Client: How does a binder grip a site that mixes greasy helical surface, charges of both signs and a polar loop? My target is the co-chaperone DjlA N-terminal domain-containing protein from a Verrucomicrobiota bacterium.

Its sequence: MNISNLSEPQRQALLDLLVLGMYSDSKLTLAEDASVQSVLDTFKLESDYERDKYLDASVARVREQAQTADAARAYAVTLAKRFASAEHKRAVYDTLERVLASDDGVSARERGLLSVVKEVFRI

My 78-residue starting minibinder: MLDEFLKRAKDFSFEEFKREFREVVAREYPDADRFNLDDRQVRSFFRRLLLLIARGGNLEEMRRAFVDFIEELRRLAQ

The predicted pose of the binder on its target:
Amino acid sequence: MNISNLSEPQRQALLDLLVLGMYSDSKLTLAEDASVQSVLDTFKLESDYERDKYLDASVARVREQAQTADAARAYAVTLAKRFASAEHKRAVYDTLERVLASDDGVSARERGLLSVVKEVFRI
Amino acid sequence: MLDEFLKRAKDFSFEEFKREFREVVAREYPDADRFNLDDRQVRSFFRRLLLLIARGGNLEEMRRAFVDFIEELRRLAQ
Repeated sequence: MNISNLSEPQRQALLDLLVLGMYSDSKLTLAEDASVQSVLDTFKLESDYERDKYLDASVARVREQAQTADAARAYAVTLAKRFASAEHKRAVYDTLERVLASDDGVSARERGLLSVVKEVFRI
Repeated sequence: MLDEFLKRAKDFSFEEFKREFREVVAREYPDADRFNLDDRQVRSFFRRLLLLIARGGNLEEMRRAFVDFIEELRRLAQ
């Protein structure tokens, strides 16, 4: 599945979903960080500086939108609705699953996020 | 020193955070020179703290996040 042709709002939505899942209350691991960086590689940003700005902007949005569990769920629904084509939905879900399950398995919060997205996508 | 650092973290730029983080680590962990601390790892930890604070994380949770990060760095340095 290919995420390289997502629109700018869709790339931001994918990244925000990743940030919601990875930075919740799970231990941040260096393997998870590398997985996020590999997703950012597909966005063809011009420099490490631009990558950091892009990721920092995502963190800022998530900090603002997802200050409670209910707000986080609502934000995840909003983000998931930015994807329309069946092809993009599968690519996005596969990416989320791969990155979020990349170390010690999938936490309850990560499973909850994946479940919300799967429900919105109807897959 | 650690507590004051953690309480102020939300107000730091990344460069301020990095400088203060390195000072706290050097004071609290005499073996810190053996860690391979690059900017990306420190920035990743900063992001995690900012998100934890935004969710109403308390000082004890921030201390745990700090200790867990140090232990991860220590494991990778073996």

Consultant: It has to offer each part suitable chemistry, here from its helices 3 and 4. Every structure and outcome we discuss is computed rather than measured. Each trial is compared with the best so far, the working design.

Client: Would you keep S44A+R47Y+R55M or drop it?

Consultant: Keep it; predicted binding improves. On helix 3, Y47 gives up salt bridges to target D52 and D56, but hydrogen-bonds to D56 and adds target Y23 to its packing against L55 and V59. A44 loses a hydrogen bond to target D33, while M55 loses one to target S24 and removes a positive charge near target R109. Better packing and less repulsion may both contribute.

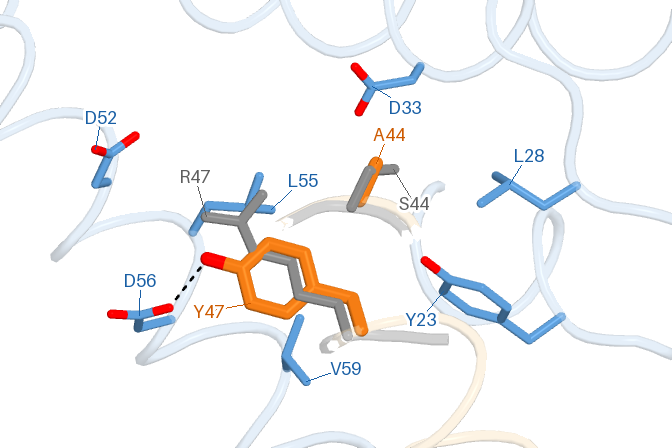
R47Y and S44A, with old side chains gray and new ones orange, beside target Y23, D33, D56 and V59 in blue. Here and below, any dashes link polar atoms that lie close in one sampled model; the discussion ignores those that don't recur across predictions.

Client: Is K10P+R48N+E72Q an improvement or a regression?

Consultant: A predicted improvement, so it carries forward. Where R48 rests against target Y23 and L28, N48 hydrogen-bonds to the backbone of target Y23 and D25. On helix 4, Q72 adds bonds to the backbone of target L28 and L30. Amides both donate and accept hydrogen bonds, which probably suits this loop region. Binder position 10 only grazes the target either way.

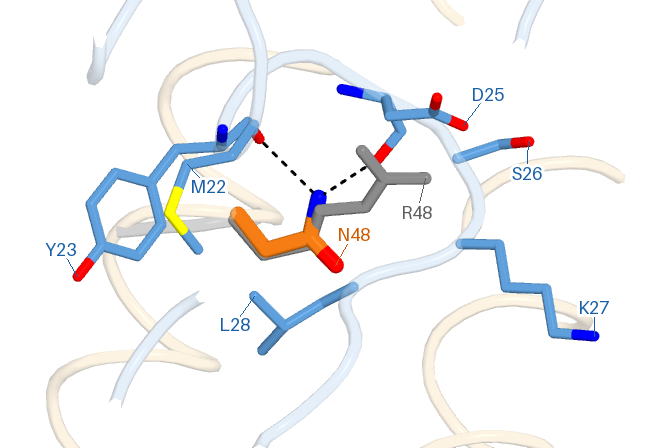
R48N beside target Y23, D25 and L28.

Client: Explain what N48Q+A54G+L76A does.

Consultant: It impairs predicted binding. The longer Q48 bonds to the backbone of target D25 and S26, losing Y23. G54 gives up packing against target R63, and A76 loses a faint touch on target L30. Either altered reach or lost packing could be responsible.

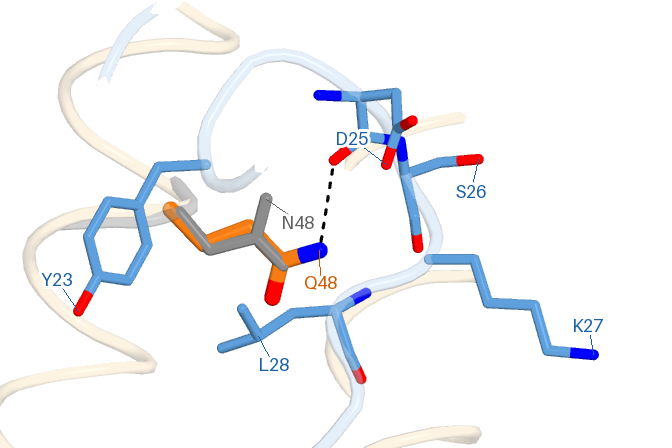
N48Q beside target Y23, D25 and S26.

Client: How would you characterise A65Q+D68Y+Q72F?

Consultant: Very unfavourable: modelled binding suffers badly, and no reliable bound arrangement emerges. A65 and D68 only skim the target loop, whereas Q72 makes backbone hydrogen bonds that phenylalanine cannot. That makes Q72F my suspect, though it isn't isolated.

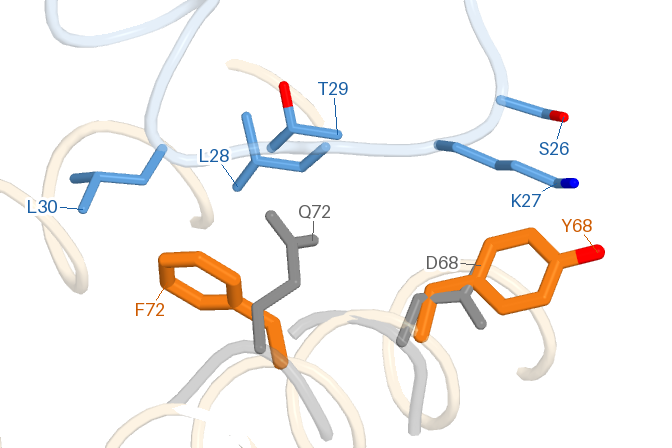
Q72F and D68Y beside target K27, L28 and L30.

Client: Does F46W leave less predicted affinity than the working design has?

Consultant: No, it is predicted to hold more, and we keep it. On helix 3, F46 has no consistent target contact and W46 merely brushes target D56, so the contacts don't explain the gain.

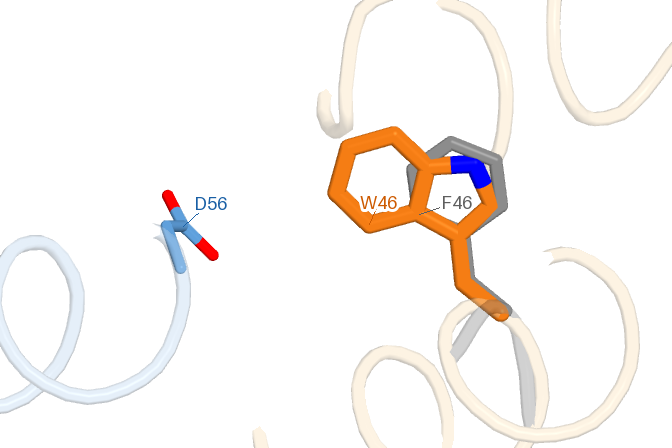
F46W beside target D56.

Client: Would you expect N48S+L52A+L76N to help engagement?

Consultant: No, I expect it to hinder engagement. S48 touches target Y23 but loses asparagine's backbone bonds, perhaps because it is too short. A52 gives up most of leucine's contact with target S26, while position 76 stays marginal.

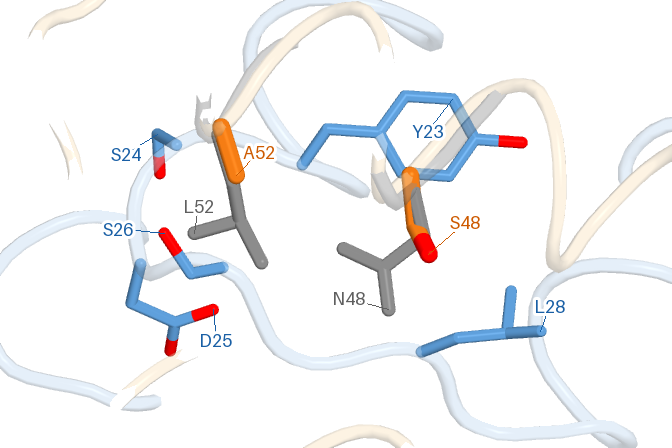
N48S and L52A beside target Y23, D25 and S26.

Client: Should I keep or drop R40K+F45I+A65V+Q72V?

Consultant: Drop it; predicted binding falls sharply. The binder has no dependable placement, so new contacts are unknown. In the working design, R40 lies against target Q37, and F45 and A65 hardly reach the target. Valine cannot replace Q72's hydrogen bonds, a plausible cause.

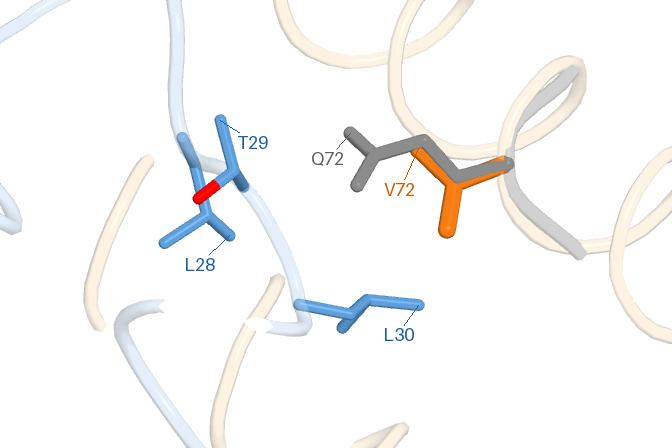
Q72V, laid onto the earlier design's pose, beside target L28, T29 and L30.

Client: Is Q41M+A54E+A65S+Q72V a step forward or back?

Consultant: A long step back in predicted binding, again without a trustworthy arrangement. Q72's amide is gone once more, but the swaps also alter Q41, against target L30, and A54, against target R63, so the blame stays open.

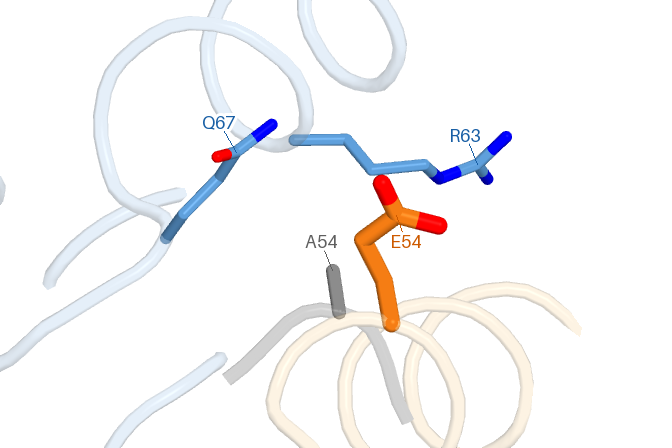
A54E beside target R63 and Q67.

Client: What does L51V alone do?

Consultant: It leaves predicted binding about unchanged, so the working design stands. L51 reaches target V19, Y23, S24, V62 and R63. The smaller valine keeps only Y23 and S24, while binder L50 picks up target V59. Leucine's extra reach seems dispensable.

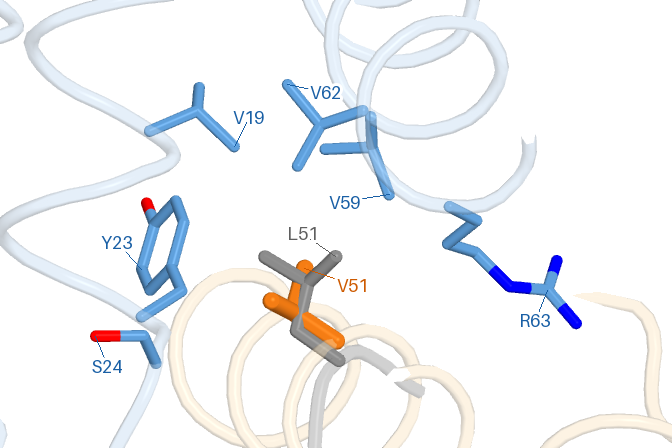
L51V beside target V19, Y23, S24 and V62.

Client: Characterise the effect of L50M+L52R+A54E.

Consultant: Strongly unfavourable for computed binding. Yet M50 still lies against target R63, R52 adds a bond to the backbone of target S26, and E54 gains a salt bridge to R63 and a hydrogen bond to target Q67. These contacts don't explain the loss, though stripping water from new charges may cost more than pairing repays.

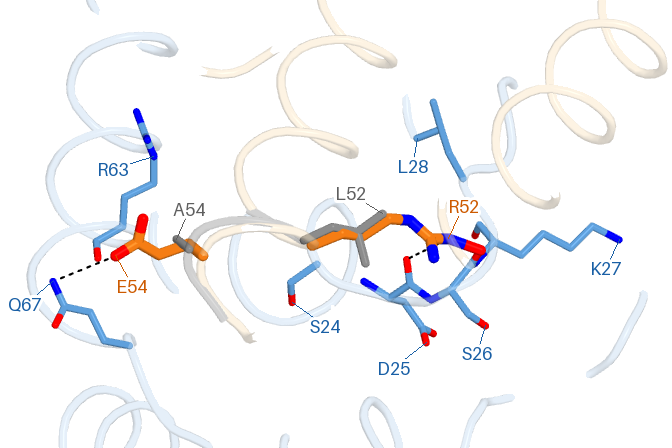
L52R and A54E beside target S26, R63 and Q67.

Client: Does M55A+E61A+D68S+Q72D retain less modelled affinity?

Consultant: Yes, it is predicted to retain less. The shorter, charged D72 keeps the backbone bond to target L30 but loses the one to L28, along with packing against T29. The other swapped positions touch the target only lightly before and after, which points tentatively to Q72D.

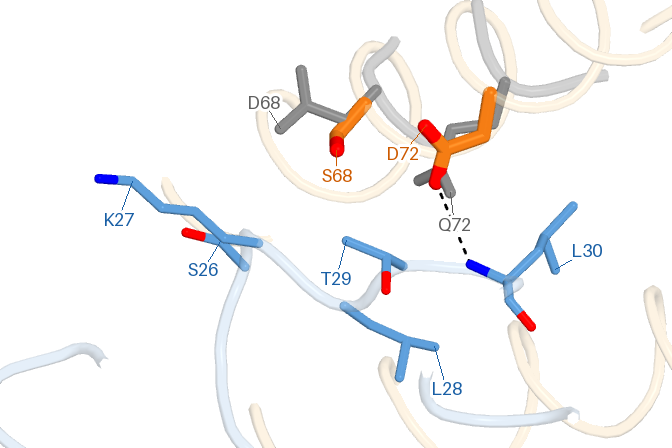
Q72D and D68S beside target L28, T29 and L30.

Client: Should L51K+M55A+D68E+L76I help the binder engage?

Consultant: No, it is expected to hinder engagement severely, and the binder's placement becomes uncertain. Of the residues replaced, only L51 packs substantially. Lysine would bring a charge toward the greasy target V19 and V62, probably a poor match.

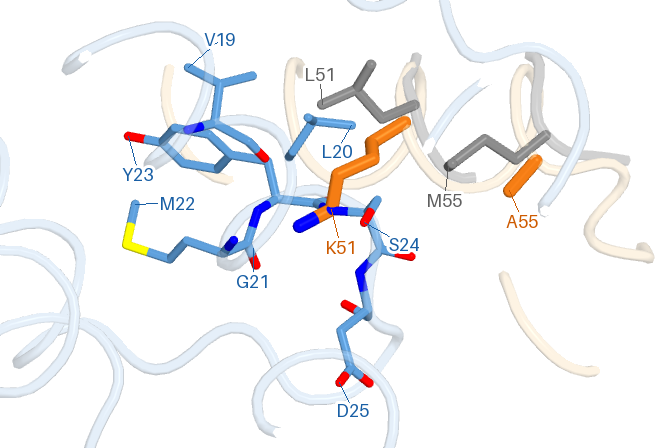
L51K and M55A, laid onto the earlier design's pose, beside target V19, Y23 and S24.

Client: Would you keep Y47H+L50E+L76F?

Consultant: Drop it; predicted binding suffers greatly. H47 keeps tyrosine's partners, E50 adds a salt bridge to target R63, and F76 settles against target L30, although binder L51 loses target S24. That hardly accounts for so large a fall. Histidine's smaller, more polar ring or a partly buried glutamate might.

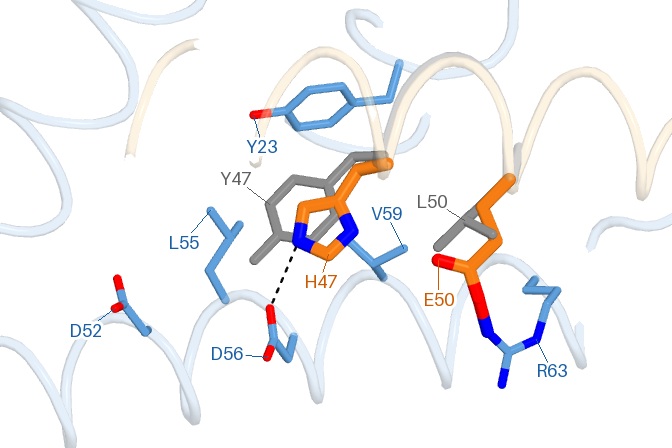
Y47H and L50E beside target Y23, D56, V59 and R63.

Client: Is L51V+A54S+F69W+L76A an improvement or a regression?

Consultant: A predicted improvement, and it becomes the working design. On helix 4, W69 spreads over target L28, T29 and L30, where phenylalanine meets only L30. S54 stays against target R63, and position 76 remains peripheral. Binder R64 gains a hydrogen bond to target S26, and binder L50's backbone gains one to target R63, while A44 eases off target D33. Since L51V alone is neutral, the broader ring is an attractive but unproven explanation.

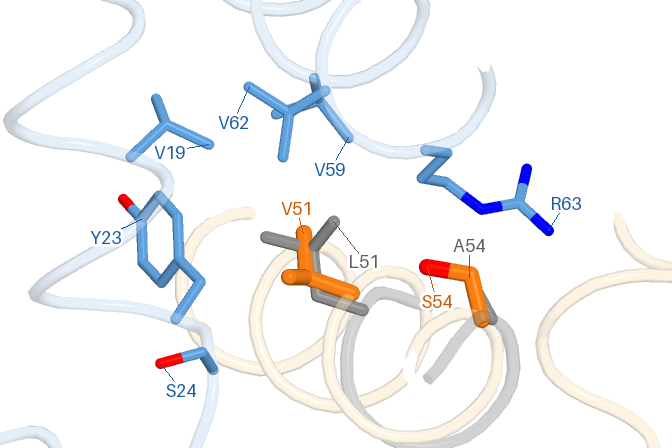
L51V and A54S beside target Y23, S24 and R63.

Client: Explain the effect of A44V+N48H+M55I.

Consultant: It weakens modelled binding. V44 and I55 add packing against target D33 and A66 respectively, but H48 loses the backbone bond to target Y23, keeping D25. Binder R40 also switches its salt bridge from target D48 to D33, and binder Q41 leaves target L30, so several causes are possible.

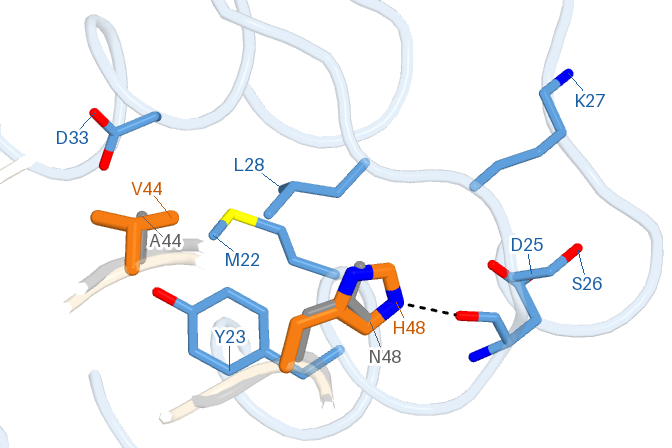
N48H and A44V beside target Y23, D25 and D33.

Client: How would you characterise R40Y+Y47I+S54D+Q72F?

Consultant: Very unfavourable: predicted binding drops steeply, with no credible placement. The swaps remove the groups that bond to target D48, D56 and the backbone of L28 and L30, and put an acid near target R63. Any of these could matter.

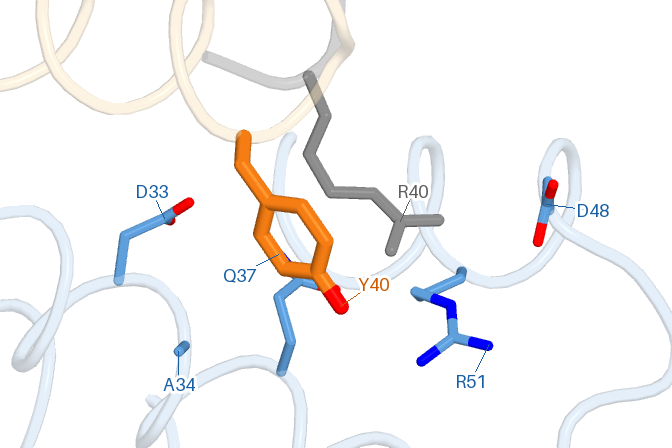
R40Y beside target Q37, D48 and R51.

Client: Which design comes out best overall?

Consultant: The one carrying K10P+S44A+F46W+R47Y+R48N+L51V+A54S+R55M+F69W+E72Q+L76A. It is predicted to bind far better than the start, with a confidently modelled interface.

Its sequence: MLDEFLKRAPDFSFEEFKREFREVVAREYPDADRFNLDDRQVRAFWYNLLVLISMGGNLEEMRRAFVDWIEQLRRAAQ

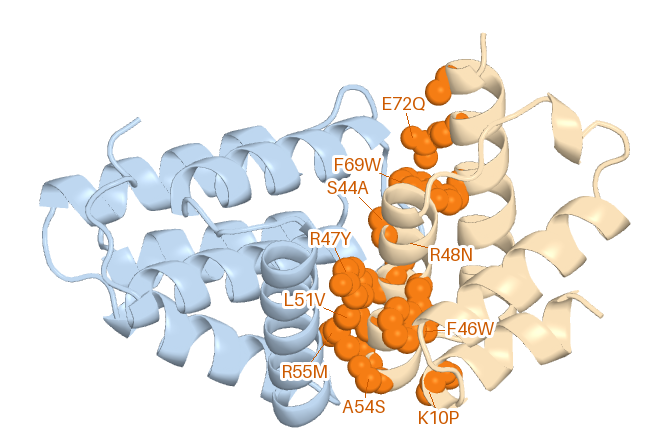
The final complex, with the target pale blue, the binder pale orange and side chains that differ from the start as orange spheres.

Client: So what does this target want from a binder?

Consultant: The predictions favour neutral amides of suitable length along the loop region: N48 for the backbone of target Y23 and D25, and Q72 for that of target L28 and L30. They favour broad aromatics, with Y47 over target Y23, L55 and V59, and W69 across target L28 to L30. W46 also helps, for unclear reasons. Binder position 51 accepts leucine or valine, L50 and a small residue at 54 sit against target R63, and binder R40 and R43 pair with target D48, D52 and D56.

They disfavour variants that replace N48 or Q72, especially with a hydrophobic residue at 72, and those with lysine at 51, histidine or isoleucine at 47, or acids at 50 or 54, even when a salt bridge forms. Most of these swaps come in groups, so the individual preferences remain inferences.